# Swaps in a minibinder against uracil-DNA glycosylase

The target is uracil-DNA glycosylase from Bacillota.

Target sequence: MNQDFSPVIWPEEKVPEQATNCQKCELHCQRSRIIWGEGNPKAPILVLLDNPGAREDKSGIEFVCGTRQTLQRAVFETGLQMKDLYVTYVLKCRPLRRYDKETARSACLEYLVEQIDRQKPMFVFCLGNIAAQWFFGEKDAEVKNLRGAWHSVRGYTTTTTYHPLAVRRRPNLYSTFLCDWKMLAERYFKEIH

Starting binder sequence: MDEEKLKRLREYLKKKGKNYDGYAALKDGKVVAITIKKKPPNLEEFIAFAKKQFGEDIEIVKL

This is the structural model for those sequences.
């Protein structure tokens, strides 16, 4: 059976004017650009990651990064579509060097709160321990303990799974990763019927 | 019953300490919702959440 698919670069949401020149944390000295989020900003599902990774966008040529490939493979295999999803980050800037993680994440969390309040998602899906820790407000939260079930977090129906890069490093996690995506998709599809 | 998941959740709750309490909601023997929060948790709110998501035929188990 052929399981190939071609991941695509989803449209990025424009950085709001009030955040365009953000200097709230030291990552403003490290970033190449601020990355607000991608997909459908009005989507019913918010997908939350820790921070942007490296992204390459060549004119007329799509270039696949590991996170996008693994994430979009699960999206395809579950029948979800880009219109159902908005992907964003705890940090809007990619770190390149050491930084004070708590200070940066605390400062940047205000943007995430604003994004969620505007989107009003039906579901929040945290990918990886860092995203889960910051969204749940629990510094010792672990995906392995919280996945596979639903939670009420900040008033949102929330679940979690492994970070796509962790799945790439440990491919035996893909079946669990896909199972968690299936749980979300089945719940979402039931809700819109 | 989802005994292995409940065992892992109880171990996780022990790691968080005495100030935390936890409940799970089960549907057809499977854990479908979890709350682990500082005491006292809002159990009525969790039960309402779980029933809204999964119907009235859920079982609430203290972790």
């Amino acid at each position: 059976m052929n399981q190939d698919f071609s991941p695509v670069i989803w449209p990025e949401e424009k950085v709001p004017e009030q955040a365009t020149n953000c200097q709230k944390c030291e990552l403003h000295c490290q970033r190449s650009r601020i990355i607000w989020g991608e997909g459908n900003p009005k989507a019913p599902i918010l997908v939350l990651l820790d921070n942007p990774g490296a992204r390459e966008d060549k004119s007329g040529i799509e270039f696949v990064c590991g996170t996008r490939q693994t994430l979009q493979r699960a999206v395809f295999e579950t029948g979800l579509q880009m219109k159902d999803l908005y992907v964003t980050y705890v940090l809007k800037c990619r770190p390149l060097r050491r930084y004070d993680k708590e200070t940066a994440r605390s400062a940047c969390l205000e943007y995430l709160v604003e994004q969620i309040d505007r989107q009003k998602p039906m579901f929040v899906f945290c990918l990886g321990n860092i995203a889960a820790q910051w969204f749940f407000g629990e510094k010792d939260a672990e995906v392995k303990n919280l996945r596979g079930a639903w939670h009420s977090v900040r008033g949102y129906t929330t679940t979690t799974t492994y970070h796509p890069l962790a799945v790439r490093r440990r491919p035996n996690l893909y079946s669990t990763f896909l199972c968690d995506w299936k749980m979300l998709a089945e719940r979402y599809f039931k809700e819109i019927h | 019953m989802d005994e292995e998941k409940l065992k892992r959740l109880r171990e996780y709750l022990k790691k968080k300490g005495k100030n935390y309490d936890g409940y799970a909601a089960l549907k057809d023997g499977k854990v479908v919702a979890i709350t682990i929060k500082k005491k006292p948790p809002n159990l009525e709110e969790f039960i309402a959440f779980a029933k809204k998501q999964f119907g009235e035929d859920i079982e609430i188990v203290k972790l």

All structures and changes in binding described here are computed predictions, not measurements.

## Design 1: I34A

Rate I34A against the starting binder, the first reference: helps, hurts, or neutral?

Result: Neutral, as predicted. Binder Ile34, in strand 2, rests against target Ala149 and His151. Alanine loses that packing but keeps the backbone hydrogen bond with target Trp150 and adds one to His151. New packing by binder Lys5 and Tyr12 may compensate. The swap is not kept.

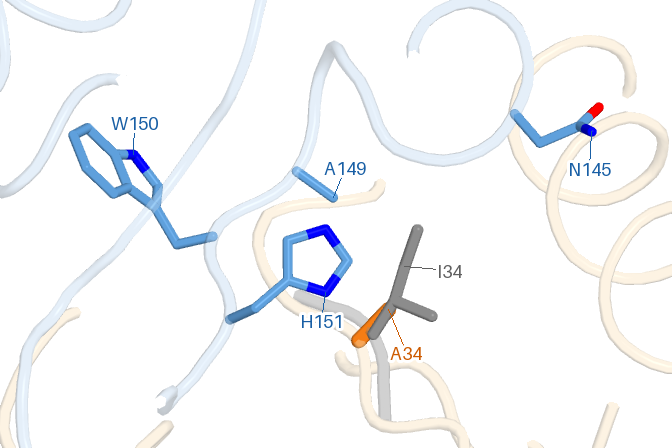
I34A near target Ala149, Trp150 and His151, with the old side chain gray, the new one orange and target residues blue. Dashes in these pictures mark polar contacts in a single prediction; only those that persist from model to model count as bonds in the text.

## Design 2: Y12F and I34A

How does predicted affinity change with Y12F and I34A?

Result: It falls sharply, and no reliable binding pose emerges. Binder Tyr12, in helix 1, lies against target Asn145 in the reference. Since I34A alone is neutral, suspicion falls on the missing tyrosine hydroxyl, or on the combination.

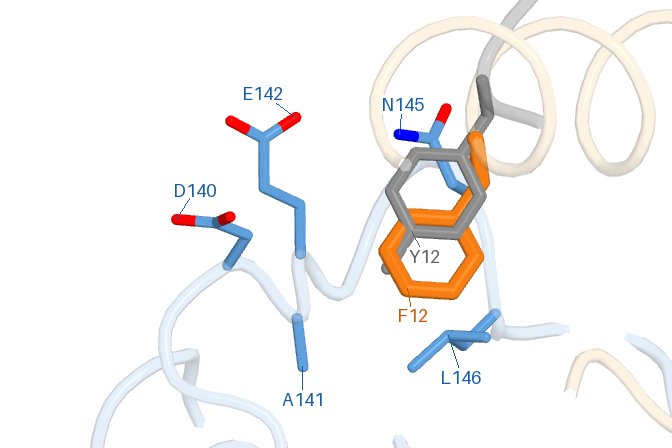
Y12F beside target Ala141, Asn145 and Leu146.

## Design 3: F49L and F54I

Do F49L and F54I loosen the binder's hold on the target?

Result: Yes, the predicted hold is much weaker, and the binder's placement becomes uncertain. Both helix 2 phenylalanines contact target Trp150 in the reference, with Phe49 also reaching His151, Ser152 and Thr157. Smaller aliphatic side chains probably cover this surface less well.

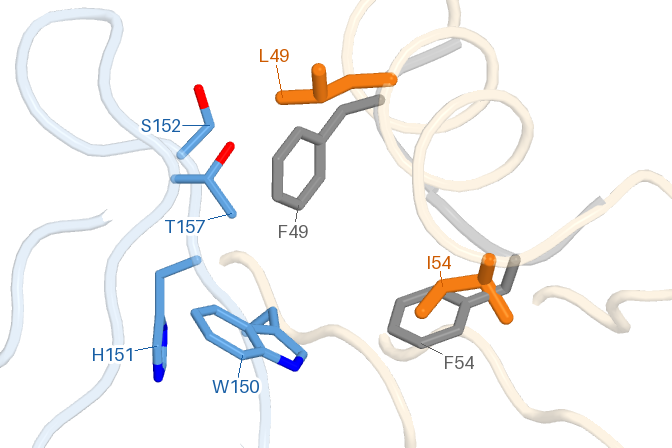
F49L and F54I overlaid on the reference pose, with target Trp150, His151, Ser152 and Thr157.

## Design 4: R8T and L9S

Is the pair R8T and L9S helpful, harmful, or neutral?

Result: Neutral in the prediction. In binder helix 1, Thr8 grazes target Lys144 and Asn145 as Arg8 does, while Ser9 loses leucine's faint contact with Asn145. Such marginal contacts seem to contribute little. The reference stays.

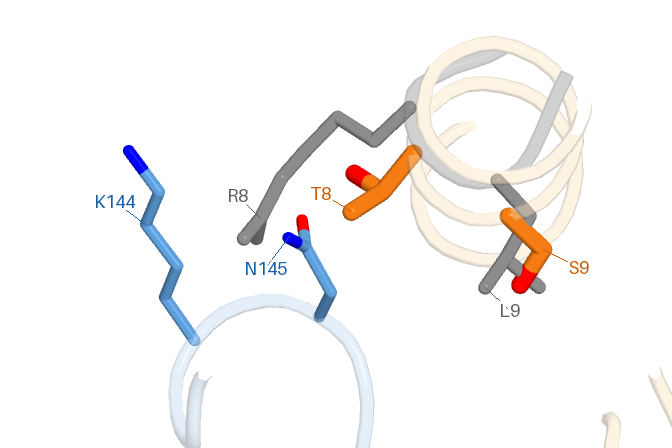
R8T and L9S beside target Lys144 and Asn145.

## Design 5: Y12F and K37L

What happens to predicted affinity with Y12F and K37L?

Result: It drops steeply, leaving no dependable pose. Binder Lys37, in strand 2, only brushes target Ser152, whereas Tyr12 packs against target Asn145. Both designs containing Y12F fare badly, which suggests the hydroxyl matters, though neither isolates it.

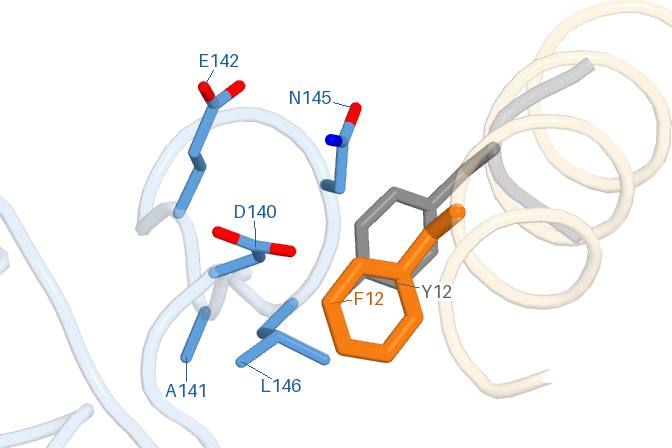
Y12F among target Asp140, Ala141, Glu142, Asn145 and Leu146.

## Design 6: F49L

Does F49L alone weaken the binder's grip?

Result: Yes, the predicted grip is greatly reduced, with no convincing complex. Leucine is hydrophobic but apparently cannot replace a flat ring against target Trp150, His151, Ser152 and Thr157. This swap could account for design 3 by itself, so the effect of F54I remains unknown.

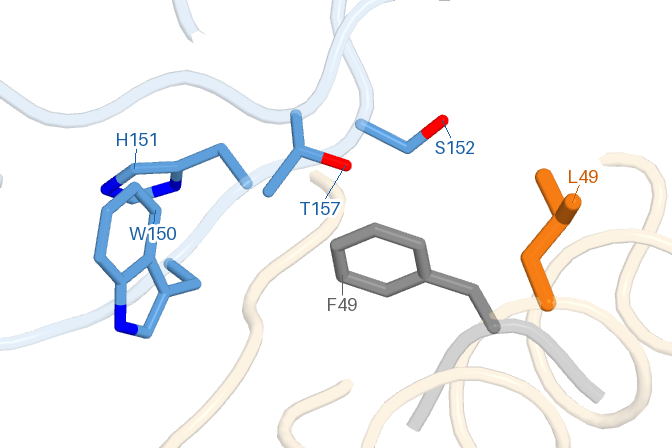
F49L facing target Trp150, His151, Ser152 and Thr157.

## Design 7: A24V and Q53E

Rate A24V with Q53E: helps, hurts, or neutral?

Result: It helps predicted binding. In binder helix 2, Gln53 hydrogen-bonds to target Arg187. The negatively charged Glu53 forms a salt bridge with that arginine and adds a hydrogen bond to target Thr157. Binder position 24, in strand 1, makes no lasting target contact before or after. Glutamate is thus the likelier cause, although the swaps are not separated. Both enter the new reference.

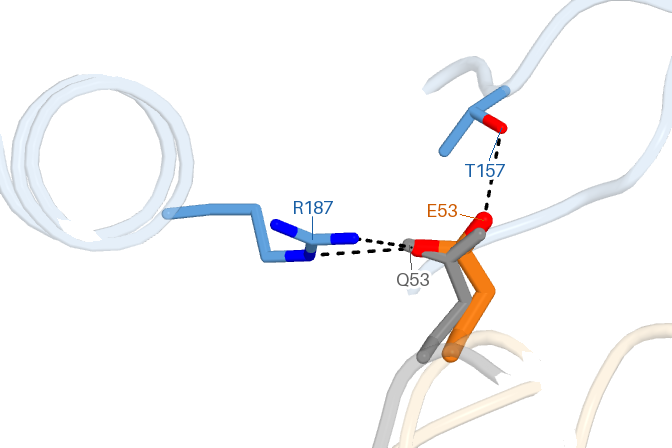
Q53E beside target Thr157 and Arg187.

## Design 8: I34E and F49A

How does predicted affinity respond to I34E and F49A?

Result: It falls far below the new reference, and the pose is unresolved. Alanine removes the binder ring lying against target Trp150, while glutamate puts a charge where Ile34 meets target Ala149 and His151. Either could be responsible.

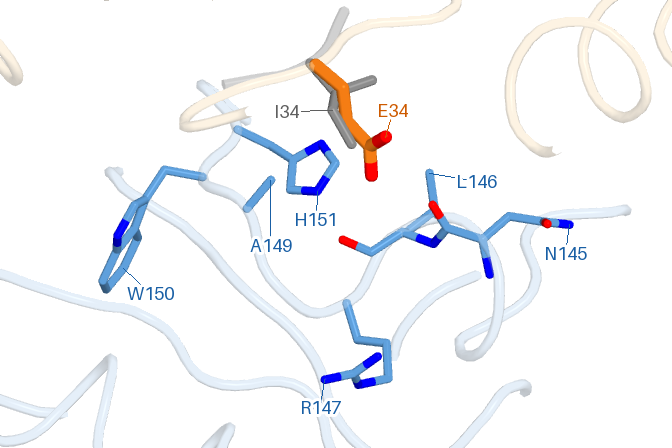
I34E overlaid on the reference pose, near target Ala149, Trp150 and His151.

## Design 9: F49Q

Does F49Q reduce how well the binder holds on?

Result: Yes, the predicted hold is far weaker, with no trustworthy pose. Flexible, polar glutamine probably cannot reproduce phenylalanine's broad packing across target Trp150, His151, Ser152 and Thr157.

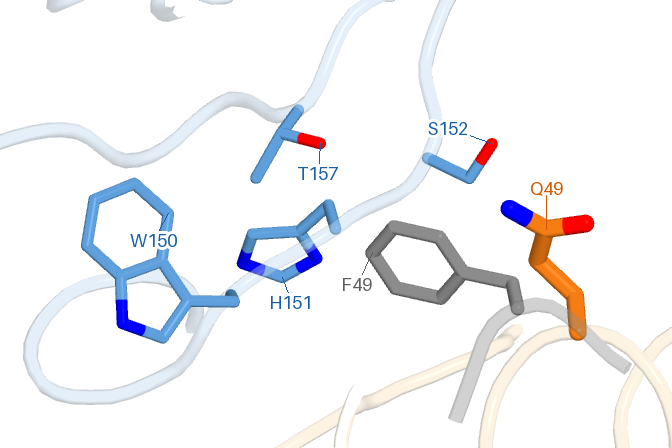
F49Q alongside target Trp150, His151, Ser152 and Thr157.

## Design 10: I36K

Does I36K help, hurt, or make no difference?

Result: It hurts predicted binding badly, and the binder cannot be placed reliably. Binder Ile36, in strand 2, only skims target Glu138, whose negative charge might seem to suit lysine. The contacts do not explain the loss.

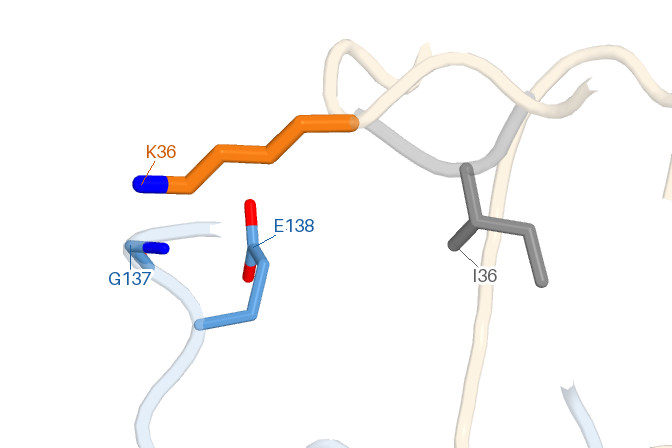
I36K overlaid on the reference pose, near target Gly137 and Glu138.

## Design 11: K16G

What does K16G do to predicted affinity?

Result: Predicted affinity falls sharply. Binder Lys16, in helix 1, forms salt bridges with Glu138 and Asp140 in a target loop, whereas glycine makes no stable contact. Losing that charge pairing is the likely cause, and glycine may also destabilize the helix.

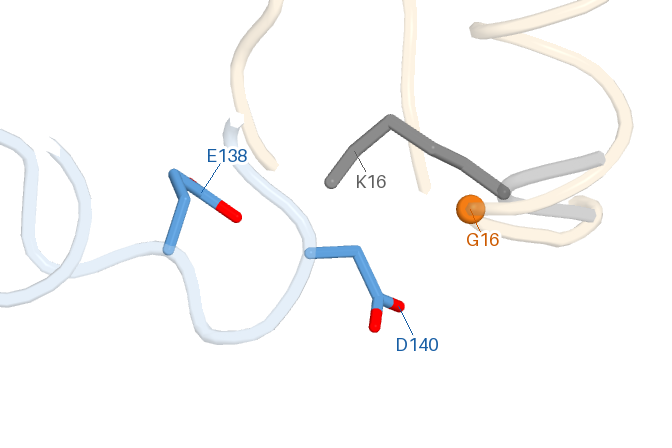
K16G opposite target Glu138 and Asp140.

## Design 12: I34N

Is the binder's hold reduced by I34N?

Result: Yes, the modelled hold is much weaker, and no clear pose remains. Polar asparagine may be poorly suited to the spot where binder Ile34 meets target Ala149 and His151, beside the backbone pairing with Trp150.

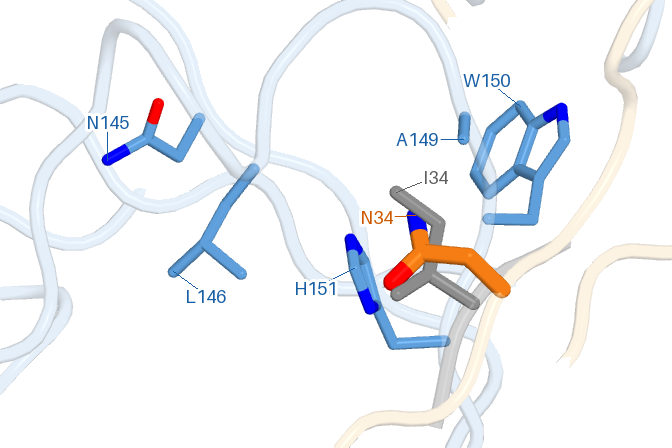
I34N near target Ala149, Trp150 and His151.

## Design 13: I34V

Rate I34V: helps, hurts, or neutral?

Result: It hurts predicted binding severely. Binder Val34 retains the backbone bond with target Trp150 and packing against His151, but loses the Ala149 contact and a backbone bond to His151. Size alone cannot explain this, since the smaller alanine is tolerated in design 1, albeit in a different reference.

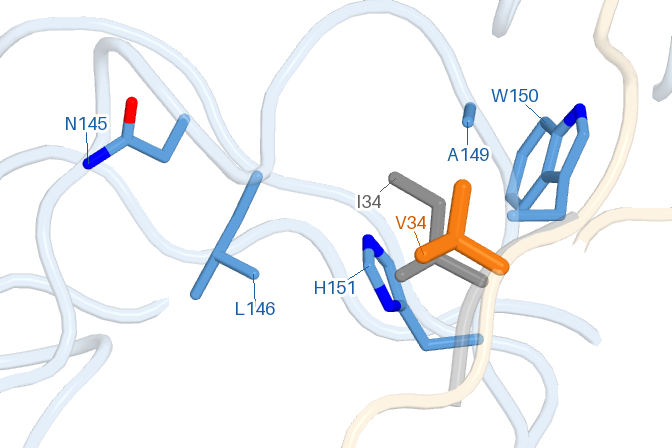
I34V beside target Ala149, Trp150 and His151.

## Design 14: F49W

What change in predicted affinity follows F49W?

Result: Predicted affinity rises. Binder Trp49 preserves the packing against target Trp150, His151, Ser152 and Thr157, and adds a hydrogen bond to Thr157. Tryptophan offers an aromatic face together with an NH donor, which plausibly suits this partly polar patch. This design becomes the reference.

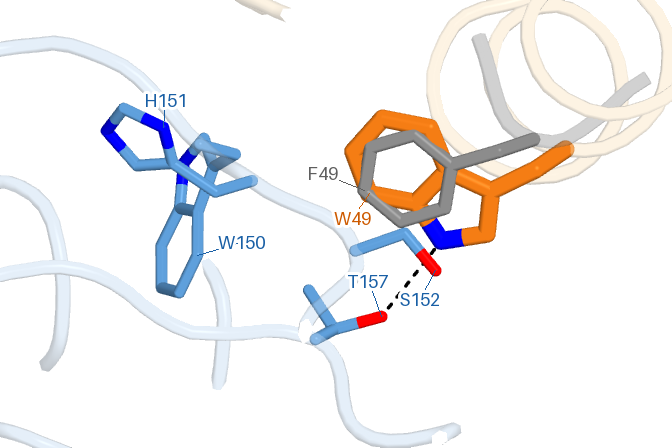
F49W facing target Trp150, His151, Ser152 and Thr157.

## Design 15: K16N and I34Y

Do K16N and I34Y weaken the hold on the target?

Result: Yes, the predicted hold drops greatly, with no settled pose. Neutral asparagine cannot form lysine's salt bridges with target Glu138 and Asp140, and bulky tyrosine may crowd the strand pairing at target Trp150. Their separate effects are unknown.

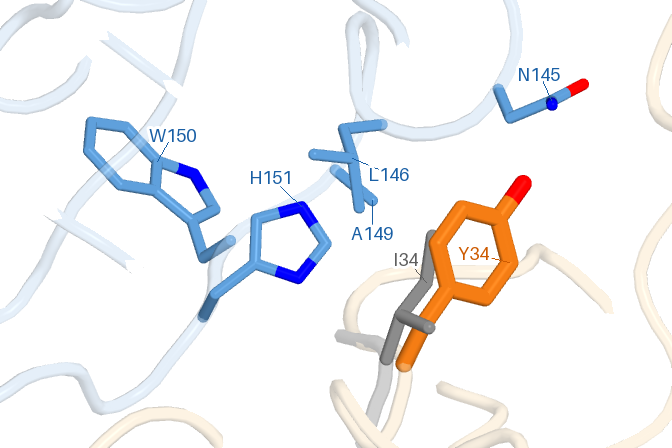
I34Y near target Ala149, Trp150 and His151.

## Design 16: L13V

Is L13V helpful, harmful, or neutral?

Result: Neutral for predicted binding. Neither leucine nor valine at this helix 1 position consistently touches the target, which probably explains the tolerance. The reference is unchanged.

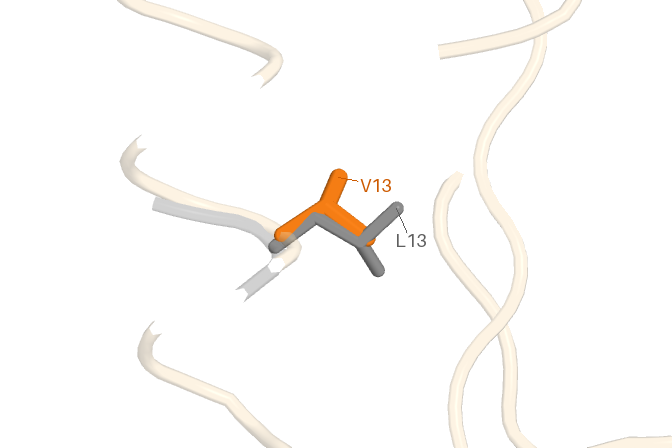
L13V, with no target residue near enough to draw.

## Design 17: T35L

How does T35L affect predicted affinity?

Result: Predicted affinity holds about steady. Although next to binder Ile34 in strand 2, position 35 makes no persistent target contact with either side chain, consistent with neighboring strand residues pointing opposite ways. The swap is not kept.

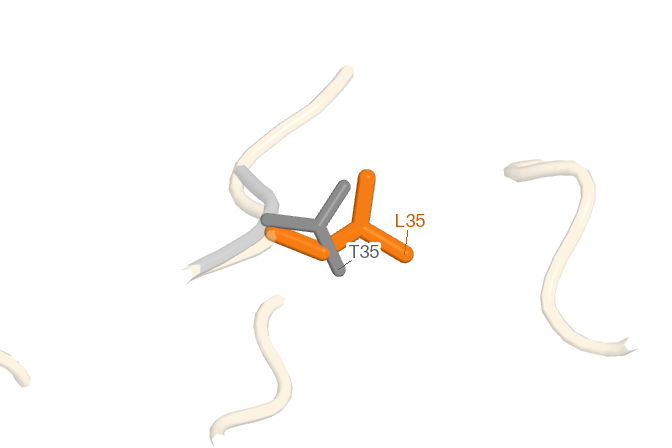
T35L, with no target residue within drawing range.

## Design 18: K37L and W49S

Do K37L and W49S reduce the binder's grip?

Result: Yes, the predicted grip is far weaker, and the complex is uncertain. Serine removes the binder ring spanning target Trp150, His151, Ser152 and Thr157. That probably matters more than binder Lys37's glancing contact with Ser152, though K37L is never tested alone.

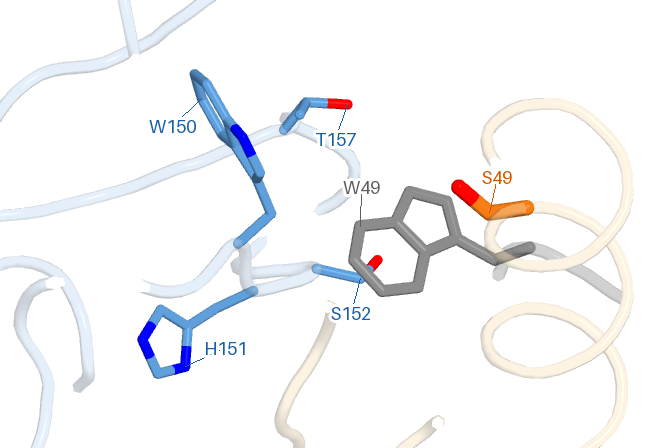
W49S beside target Trp150, His151, Ser152 and Thr157.

## The final design

Design 14 is the best overall. It carries A24V, F49W and Q53E, has a confidently modelled interface, and is predicted to bind far better than the start.

Final binder sequence: MDEEKLKRLREYLKKKGKNYDGYVALKDGKVVAITIKKKPPNLEEFIAWAKKEFGEDIEIVKL

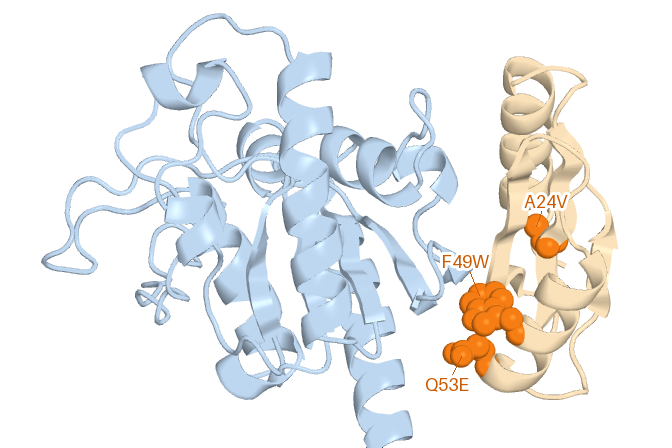
The final complex, target pale blue and binder pale orange, with the side chains changed by A24V, F49W and Q53E as orange spheres.

## What this target wants from a binder

The predictions favor a binder strand that pairs with the backbone of target Trp150 through Val32 and Ile34, supported by aromatic side chains in helix 2. Binder position 49 does best with tryptophan, then phenylalanine, while Phe54 also packs against Trp150. Isoleucine is the safest choice at 34, although alanine is tolerated in the starting binder.

Around this core, the predictions favor complementary charges: binder Lys16 for target Glu138 and Asp140, and probably binder Glu53 for target Arg187. Binder Tyr12, against target Asn145, also appears worth keeping. Binder positions 8, 9, 13 and 35 tolerate the swaps tried.

On the binder, the predictions argue against nonaromatic residues at 49, removing the lysine at 16, introducing lysine at 36, and valine or asparagine at 34. Glutamate and tyrosine at 34 are also suspect, though tested only alongside other swaps.